Target, 2-amino-4-hydroxy-6-hydroxymethyldihydropteridine pyrophosphokinase from an unclassified member of the Desulfobacteraceae: MTHTVYIAIGSNLGDKLSNCRKGIELLEKSGVSILACSHFYKTDPVDYADQDRFINAAVKAETDLSPLLLLKALKSIEKQAGRVETVRFGPRVLDMDIIFYDDLTMDEAGLTIPHPRMHKRGFVLTPICDIAPEFIHPVLTQTMTELLKQFDNDSPHEVSLYR
Binder, a nanobody of 121 residues, as it stands at the outset: QVQLQESGGGLVQPGGSLRLSCAASGRIFSVNVVSWFRQAPGKEREFVAVAFLYFGVTFYADSVQGRFTVSRDDAKNTVYLQMNSLKPEDTAVYYCAIHRSYRGRGPTSYWGQGTQVTVSS

This is the structural model for those sequences.
Amino acid sequence: MTHTVYIAIGSNLGDKLSNCRKGIELLEKSGVSILACSHFYKTDPVDYADQDRFINAAVKAETDLSPLLLLKALKSIEKQAGRVETVRFGPRVLDMDIIFYDDLTMDEAGLTIPHPRMHKRGFVLTPICDIAPEFIHPVLTQTMTELLKQFDNDSPHEVSLYR
Amino acid sequence: QVQLQESGGGLVQPGGSLRLSCAASGRIFSVNVVSWFRQAPGKEREFVAVAFLYFGVTFYADSVQGRFTVSRDDAKNTVYLQMNSLKPEDTAVYYCAIHRSYRGRGPTSYWGQGTQVTVSS
Repeated sequence: MTHTVYIAIGSNLGDKLSNCRKGIELLEKSGVSILACSHFYKTDPVDYADQDRFINAAVKAETDLSPLLLLKALKSIEKQAGRVETVRFGPRVLDMDIIFYDDLTMDEAGLTIPHPRMHKRGFVLTPICDIAPEFIHPVLTQTMTELLKQFDNDSPHEVSLYR
Repeated sequence: QVQLQESGGGLVQPGGSLRLSCAASGRIFSVNVVSWFRQAPGKEREFVAVAFLYFGVTFYADSVQGRFTVSRDDAKNTVYLQMNSLKPEDTAVYYCAIHRSYRGRGPTSYWGQGTQVTVSS
């Protein structure tokens, strides 16, 4: 009935921190209860030369929504936040992704859980380590801390604390 | 103690219309998300529609898009599913559910008992 979920949150347009905070607040209007929120981080633009810097965070939450309904909730929040109509890889007012849903593994049209690229993204791993350092990836069978160490050794990124 | 009851089901000819109601009894302090599901005999329960009430956004399954509409009467604490252009494939028991989050209590979902819709000549 109640499921533990981890959601990555980011913004690179407008008042980025305020956008992320609004997204977190709006989760509680969508049938999602926040358990923990990471610090906020910024990503250095060197690796994303055609975009502004992102502000990123992650949340641990609970919900009774199915994975599909949770995805629709996130899309509704993105729409409410005034998602700017852009080309692919353009600036984002708010971007929200399901990273984990309990220990579920699924890959159906439109939704893959765990998020298929989370382990290759310092801006996801760093904030998740704030709130779930010992959580074990259900497919890779490594903790968030171990995945972050692997990432830092292979592809150091300039992710630094923002708040 | 929130209890949900669907009503408005029945027998209808192909091409006809029905309006289902989902009425809540008891005290409801907030309603965030309302969903509709259906289950045909021998099949798994399937998604029909979900309304995110705070945002005013509704999503529909592809099989019902353009034919079904969710609406709400806040004064009566009732959500409706208007079903038009009904097909035999729409024959099922229809369930409503309310999904809410209340500060300090976590997420809670309430399911109705279901109402039968039969589309047949």

The target is an enzyme of folate biosynthesis, and the sequence shown may be one domain of it. Every structure described here is a model, and every verdict on binding rests on a computed interface score rather than a measurement. Binder residues are numbered sequentially along the chain, not by an antibody scheme.

The site combines two helical stretches, a strand edge and a loop. Target L69, K72, A73, S76, I77 and Q80 lie on one helix, and L26 and K29 on another. G31, V32 and S33 run from a loop into a strand, while E62, T63, D64 and L65 form a second strand end and the loop after it. The surface is therefore mixed, with greasy patches set among charged and polar groups.

In the starting model, the binder's second binding loop (CDR2) covers the helices. Its F52 touches target K72, A73 and S76, F55 reaches L26, S76, I77 and Q80, Y54 meets L26 and K29, V50 sits on L69, and F59 on K72. Framework residue F47 adds contacts with L69 and K72. In CDR1, N32 touches K29 and V33 touches S30. The long CDR3 loop handles the rest: H99 meets L65, S101 lies along G31 to S33, P107 covers T2 and E62 to D64, and S109 binds D64.

The first variant carries F52Y. In the baseline, F52 lies in CDR2 against target K72, A73 and S76. The swap keeps an aromatic ring and adds a hydroxyl. It is computed to be unfavorable, so F52 stays. The model does not place Y52 with any certainty, so its contacts cannot be read; the added polar group may suit this spot less well than a plain ring.

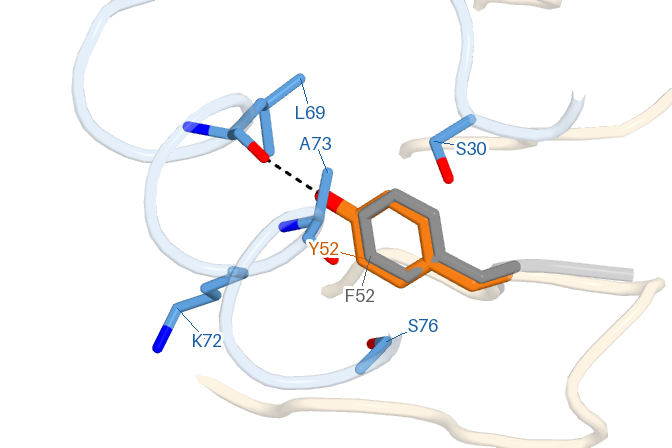
Close-up of F52Y with target S30, L69, K72, A73 and S76; the old side chain is gray, the new one orange and the target's residues blue. Only one of the repeated predictions is pictured each time, with dashes for its possible hydrogen bonds; some don't hold up in repeat predictions, and the text doesn't count them.

The next variant pairs S30N in CDR1 with S109T in CDR3. S30 has no steady contact with the target, whereas S109 touches D64 and hydrogen-bonds to it through both backbone and side chain. The pair is a better predicted binder, and both swaps enter the baseline. N30 still makes no steady contact, and T109 keeps everything S109 had. Elsewhere, the side chain of binder S101 gains a hydrogen bond to the backbone of target E28, along with contact to S33. The contacts do not show which swap matters.

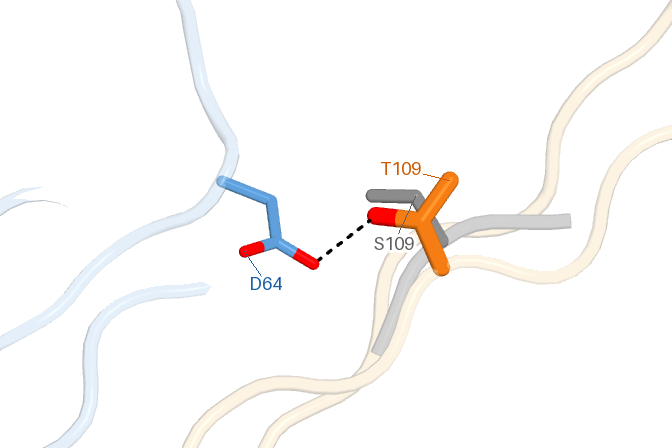
Close-up of S109T with target D64.

Two CDR3 swaps come together next, S101I and P107Q. S101 hydrogen-bonds to the backbone of target E28 and V32 and touches V32 and S33; P107 covers T2, E62, T63 and D64. This variant is a far poorer predicted binder, and neither swap is kept. Neither new side chain has a reliable position. Isoleucine has no side-chain group to replace serine's hydrogen bonds, which may contribute, but the pair leaves the effect of P107Q unresolved.

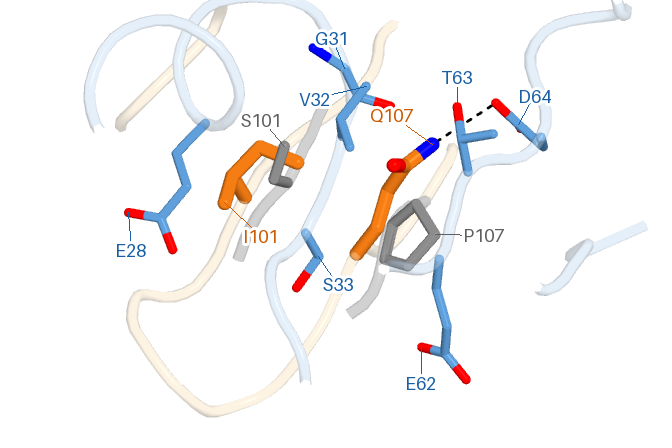
Close-up of S101I and P107Q with target E28, G31, V32, S33, E62, T63 and D64.

F52L returns to CDR2, where F52 now touches target K72 and A73. Leucine is also greasy, but smaller and without a ring. The swap is computed to be strongly unfavorable, and the baseline stands. L52 still touches A73 but no longer K72. Farther off, H99 loses L65, and T109 loses its backbone hydrogen bond to D64. Losing the flat aromatic face is a likely part of the cost.

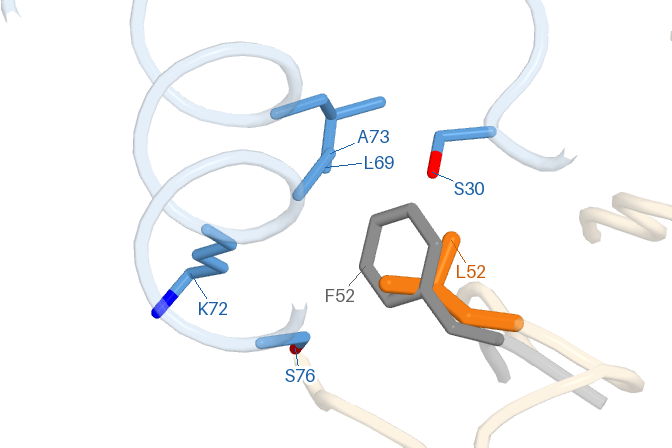
Close-up of F52L with target S30, L69, K72, A73 and S76.

Y54V concerns the CDR2 tyrosine that touches target L26 and K29. Valine is much smaller and has neither ring nor hydroxyl. The variant is a poorer predicted binder, and Y54 is retained. V54 keeps contact with K29 but gives up L26, and a new contact between binder F47 and target K72 does not make up the difference. Valine is probably too short to cover both residues.

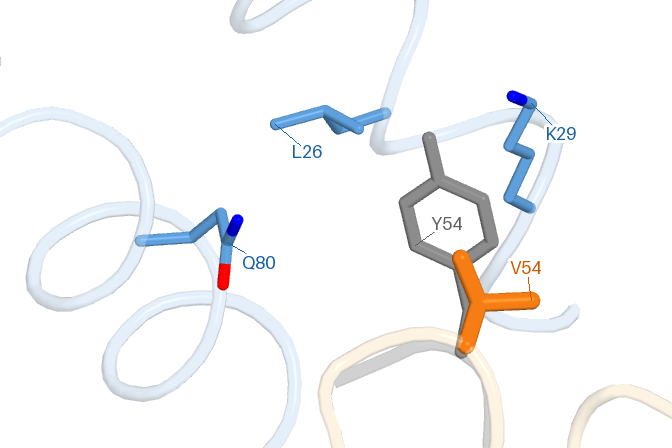
Close-up of Y54V with target L26, K29 and Q80.

In F52N, a small polar amide replaces the ring that rests on target K72 and A73. By computation this is strongly unfavorable, and F52 remains in place. The model gives N52 no dependable position, so no contacts can be credited to it. Asparagine offers far less nonpolar surface than phenylalanine, which plausibly accounts for much of the loss.

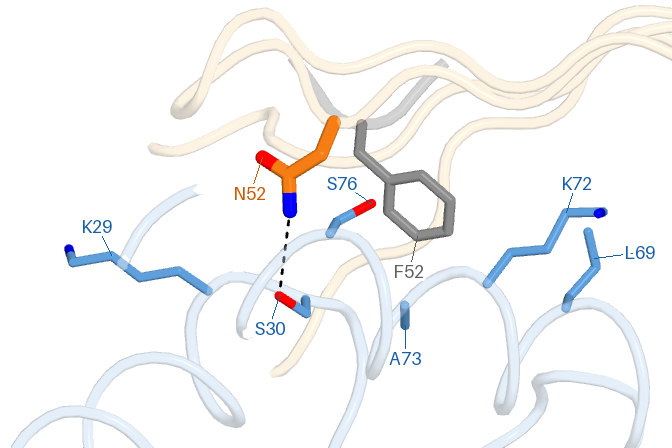
Close-up of F52N with target K29, S30, L69, K72, A73 and S76.

F52E puts a negative charge at the same position, close to the positive charge of target K72. On charge alone, the two could attract. The swap is nevertheless a far poorer predicted binder, and the baseline is unchanged. E52 has no settled position in the model, and no salt bridge to K72 can be read from it. Any attraction seems not to repay the loss of the greasy ring.

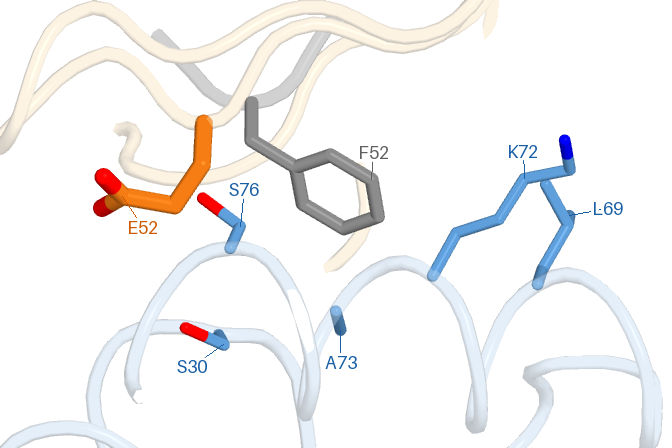
Close-up of F52E with target S30, L69, K72, A73 and S76.

Another variant joins N32W in CDR1 to S101N in CDR3. N32 touches target K29, while S101 hydrogen-bonds to the backbone of E28 and V32 and touches V32 and S33. Together the swaps are computed to be unfavorable, and both are dropped. W32 makes no steady contact with the target. N101 keeps both hydrogen bonds and both contacts, and adds G31. The bulk of tryptophan may be hard to accommodate, but the pair does not settle which swap does the harm.

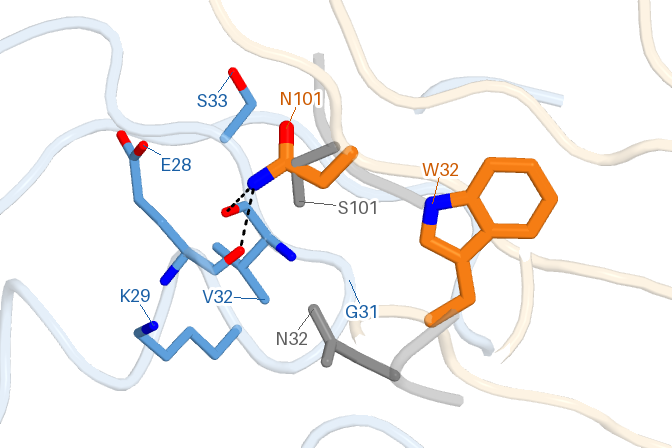
Close-up of N32W and S101N with target E28, K29, G31, V32 and S33.

F52A and H99V are tried together. F52 touches target K72 and A73 from CDR2, and H99 touches L65 from CDR3. Both swaps trim a ring down to a small nonpolar group. The result is a far poorer predicted binder, and neither is carried forward. Neither A52 nor V99 is placed with confidence. Lost ring surface is a reasonable explanation, though the share belonging to each position stays unknown.

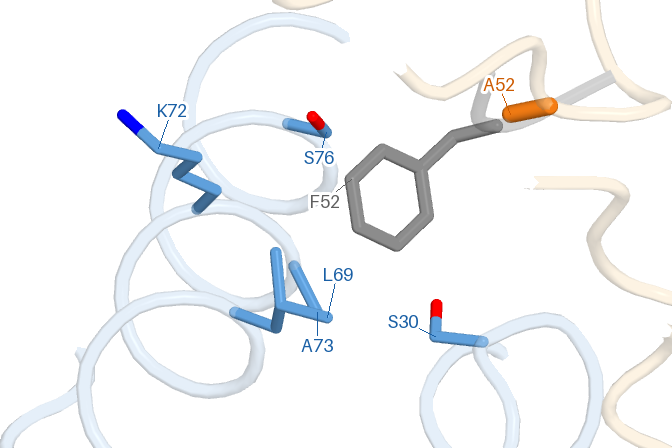
Close-up of F52A, laid onto the earlier design's pose, with target S30, L69, K72, A73 and S76.

V50K replaces a small greasy residue at the base of CDR2 with a long, positively charged one. V50 touches target L69. The swap is computed to be strongly unfavorable, so valine stays. K50 cannot be located reliably in the model. A charged group has little to gain beside a leucine, which is the simplest reading of the result.

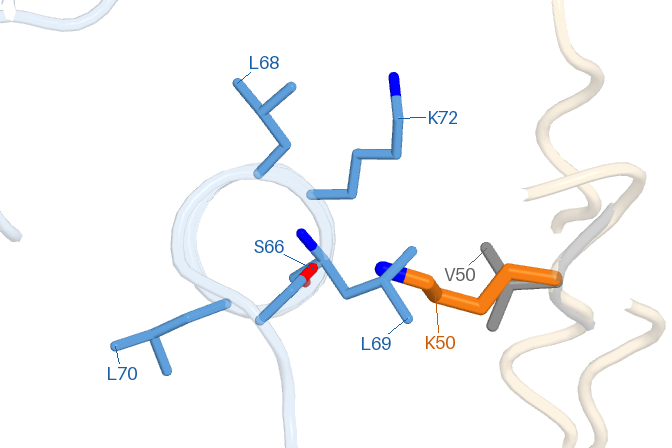
Close-up of V50K, laid onto the earlier design's pose, with target S66, L68, L69, L70 and K72.

G106S adds a small hydroxyl-bearing side chain in CDR3, where G106 makes only marginal contact with target S33 and E62. The variant is a far better predicted binder, and S106 joins the baseline. S106 now hydrogen-bonds to E62. Nearby, binder R103 gains contact with target E28, and G104 forms a backbone-to-backbone hydrogen bond with I34. In exchange, S101 loses its bond to the backbone of V32, and P107 loses D64. The new polar link to E62 is a likely contributor.

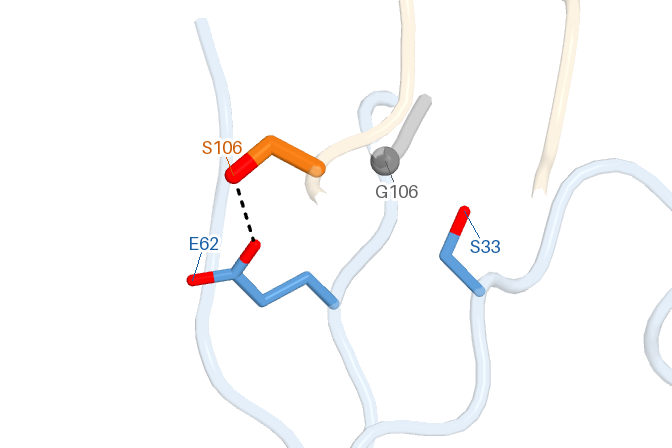
Close-up of G106S with target S33 and E62.

R103L tests the neighboring CDR3 arginine, which touches target E28 and I34 and forms a salt bridge with E28. Leucine is nonpolar and uncharged. It makes a poorer predicted binder, and R103 stays. L103 does form a backbone hydrogen bond to E28, but the salt bridge is gone. Losing that pairing of opposite charges probably explains the drop.

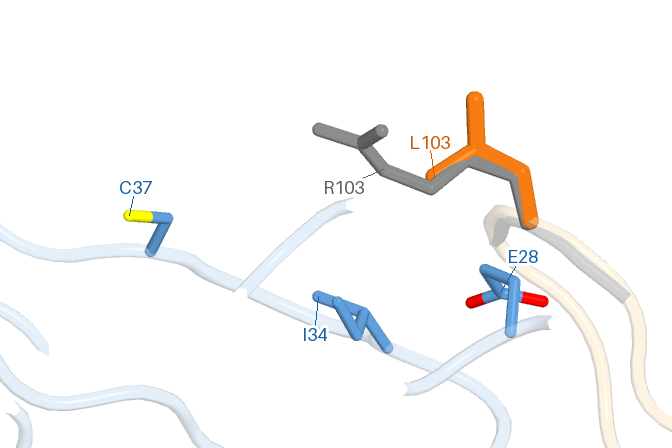
Close-up of R103L with target E28, I34 and C37.

F52Y comes back, this time alongside F59R. In the present baseline, F52 touches target S30, K72 and A73, and F59 touches K72. The double variant is computed to be strongly unfavorable, and both phenylalanines are kept. The model is unsure where Y52 and R59 sit. Arginine would bring a second positive charge near K72, a plausible source of repulsion, but the pair does not isolate it.

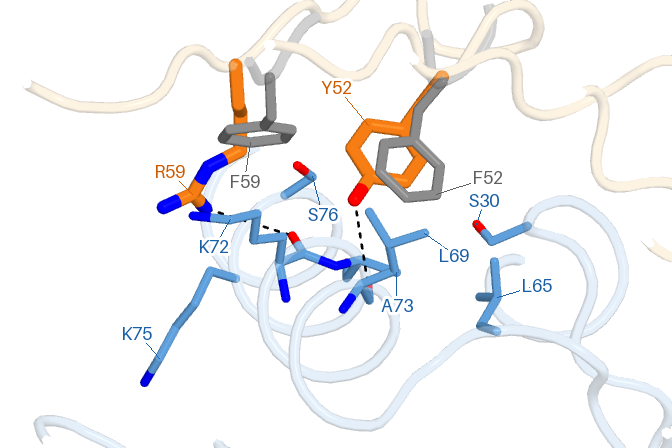
Close-up of F52Y and F59R with target S30, L65, L69, K72, A73, K75 and S76.

S101L is a single swap at the CDR3 serine that hydrogen-bonds to the backbone of target E28 and touches G31, V32 and S33. It turns out a far poorer predicted binder, and S101 is retained. L101 touches E28 and V32 but loses the hydrogen bond. Around it, Y102 loses a backbone hydrogen bond to S33, and R103 loses its contact and salt bridge with E28, while P107 gains S33. Leucine cannot supply serine's polar group, which likely matters here.

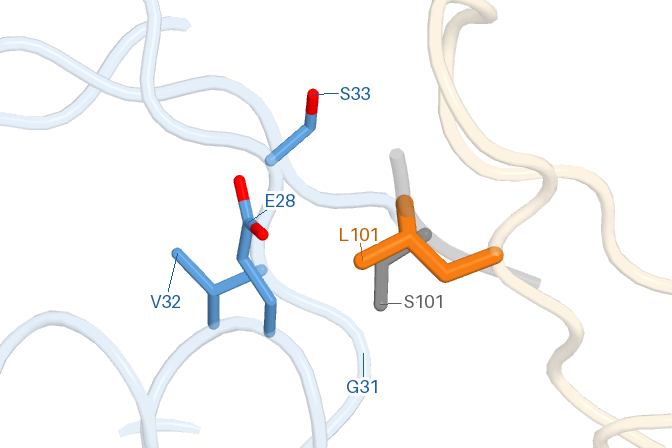
Close-up of S101L with target E28, G31, V32 and S33.

N32E and R105L are combined next. N32 touches target K29, and R105 uses its backbone to hydrogen-bond to S33. The pair is computed to be strongly unfavorable, and the baseline holds. E32 still touches K29, and L105 keeps its backbone bond. Yet S101 loses contact with S33, and the backbone hydrogen bonds from Y102 to S33 and from G104 to I34 disappear, despite new contacts from F47 to K72 and from P107 to S33 and D64. The contacts do not reveal which swap is responsible.

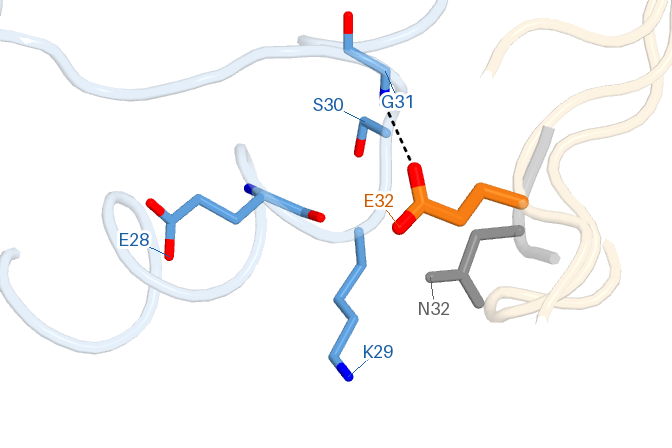
Close-up of N32E with target E28, K29, S30 and G31.

F55L shortens a CDR2 side chain that touches target L26, S76, I77 and Q80. Leucine stays greasy but gives up the ring. The variant is a better predicted binder, and L55 enters the baseline. L55 keeps L26 and I77, the two greasy residues, and releases S76 and Q80. S101 also gains a hydrogen bond to the backbone of G31. A compact nonpolar side chain may be enough here, although the contacts alone do not fully explain the gain.

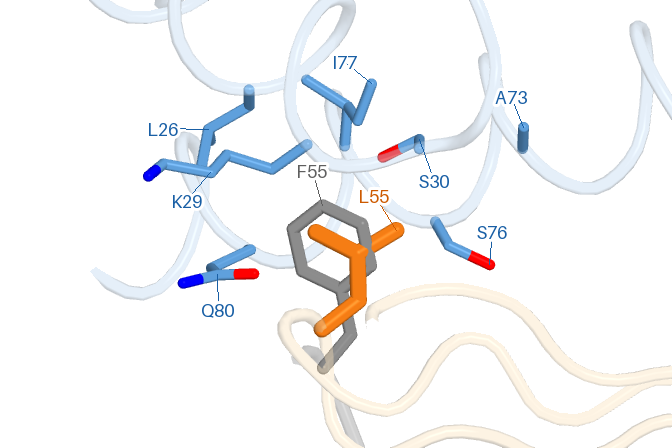
Close-up of F55L with target L26, K29, S30, A73, S76, I77 and Q80.

The best design overall is this last baseline, which carries S30N, S109T, G106S and F55L. It is a far better predicted binder than the starting design, and its modelled interface is confident.

Final binder: QVQLQESGGGLVQPGGSLRLSCAASGRIFNVNVVSWFRQAPGKEREFVAVAFLYLGVTFYADSVQGRFTVSRDDAKNTVYLQMNSLKPEDTAVYYCAIHRSYRGRSPTTYWGQGTQVTVSS

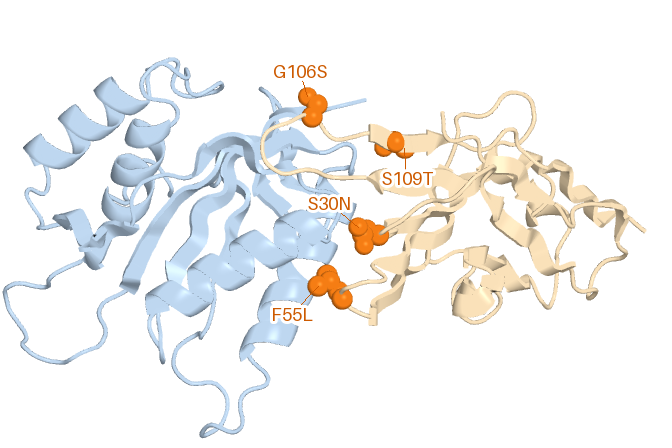
The whole final complex, with the target pale blue, the binder pale orange and the side chains that differ from the start as orange spheres.

For this target, the predictions favor a greasy CDR2 set against the helices. Position 52 is the clearest case: phenylalanine is preferred over tyrosine, leucine, asparagine and glutamate, each tested alone, so the spot appears to need a nonpolar aromatic ring. Position 54 favors tyrosine over valine, position 50 favors valine over lysine, and position 55 favors leucine over phenylalanine. Aromatic bulk is thus not better everywhere on this surface.

CDR3 calls for small polar groups and one well-placed charge. Serine at 101, which hydrogen-bonds to the target's backbone, is strongly preferred over leucine; isoleucine and asparagine also fare worse there, though only alongside other swaps. Serine at 106 is strongly favored over glycine and binds E62, while arginine at 103 is favored over leucine and pairs with E28.

Some lessons stay tentative. N30 and T109 help as a pair, with no sign of which matters. N32, F59, H99, R105 and P107 are replaced only in combinations that fare worse, so keeping them is the cautious choice, not a proven need. The things to avoid are polar or shortened side chains at 52, a positive charge at 50, and greasy replacements at 101 and 103.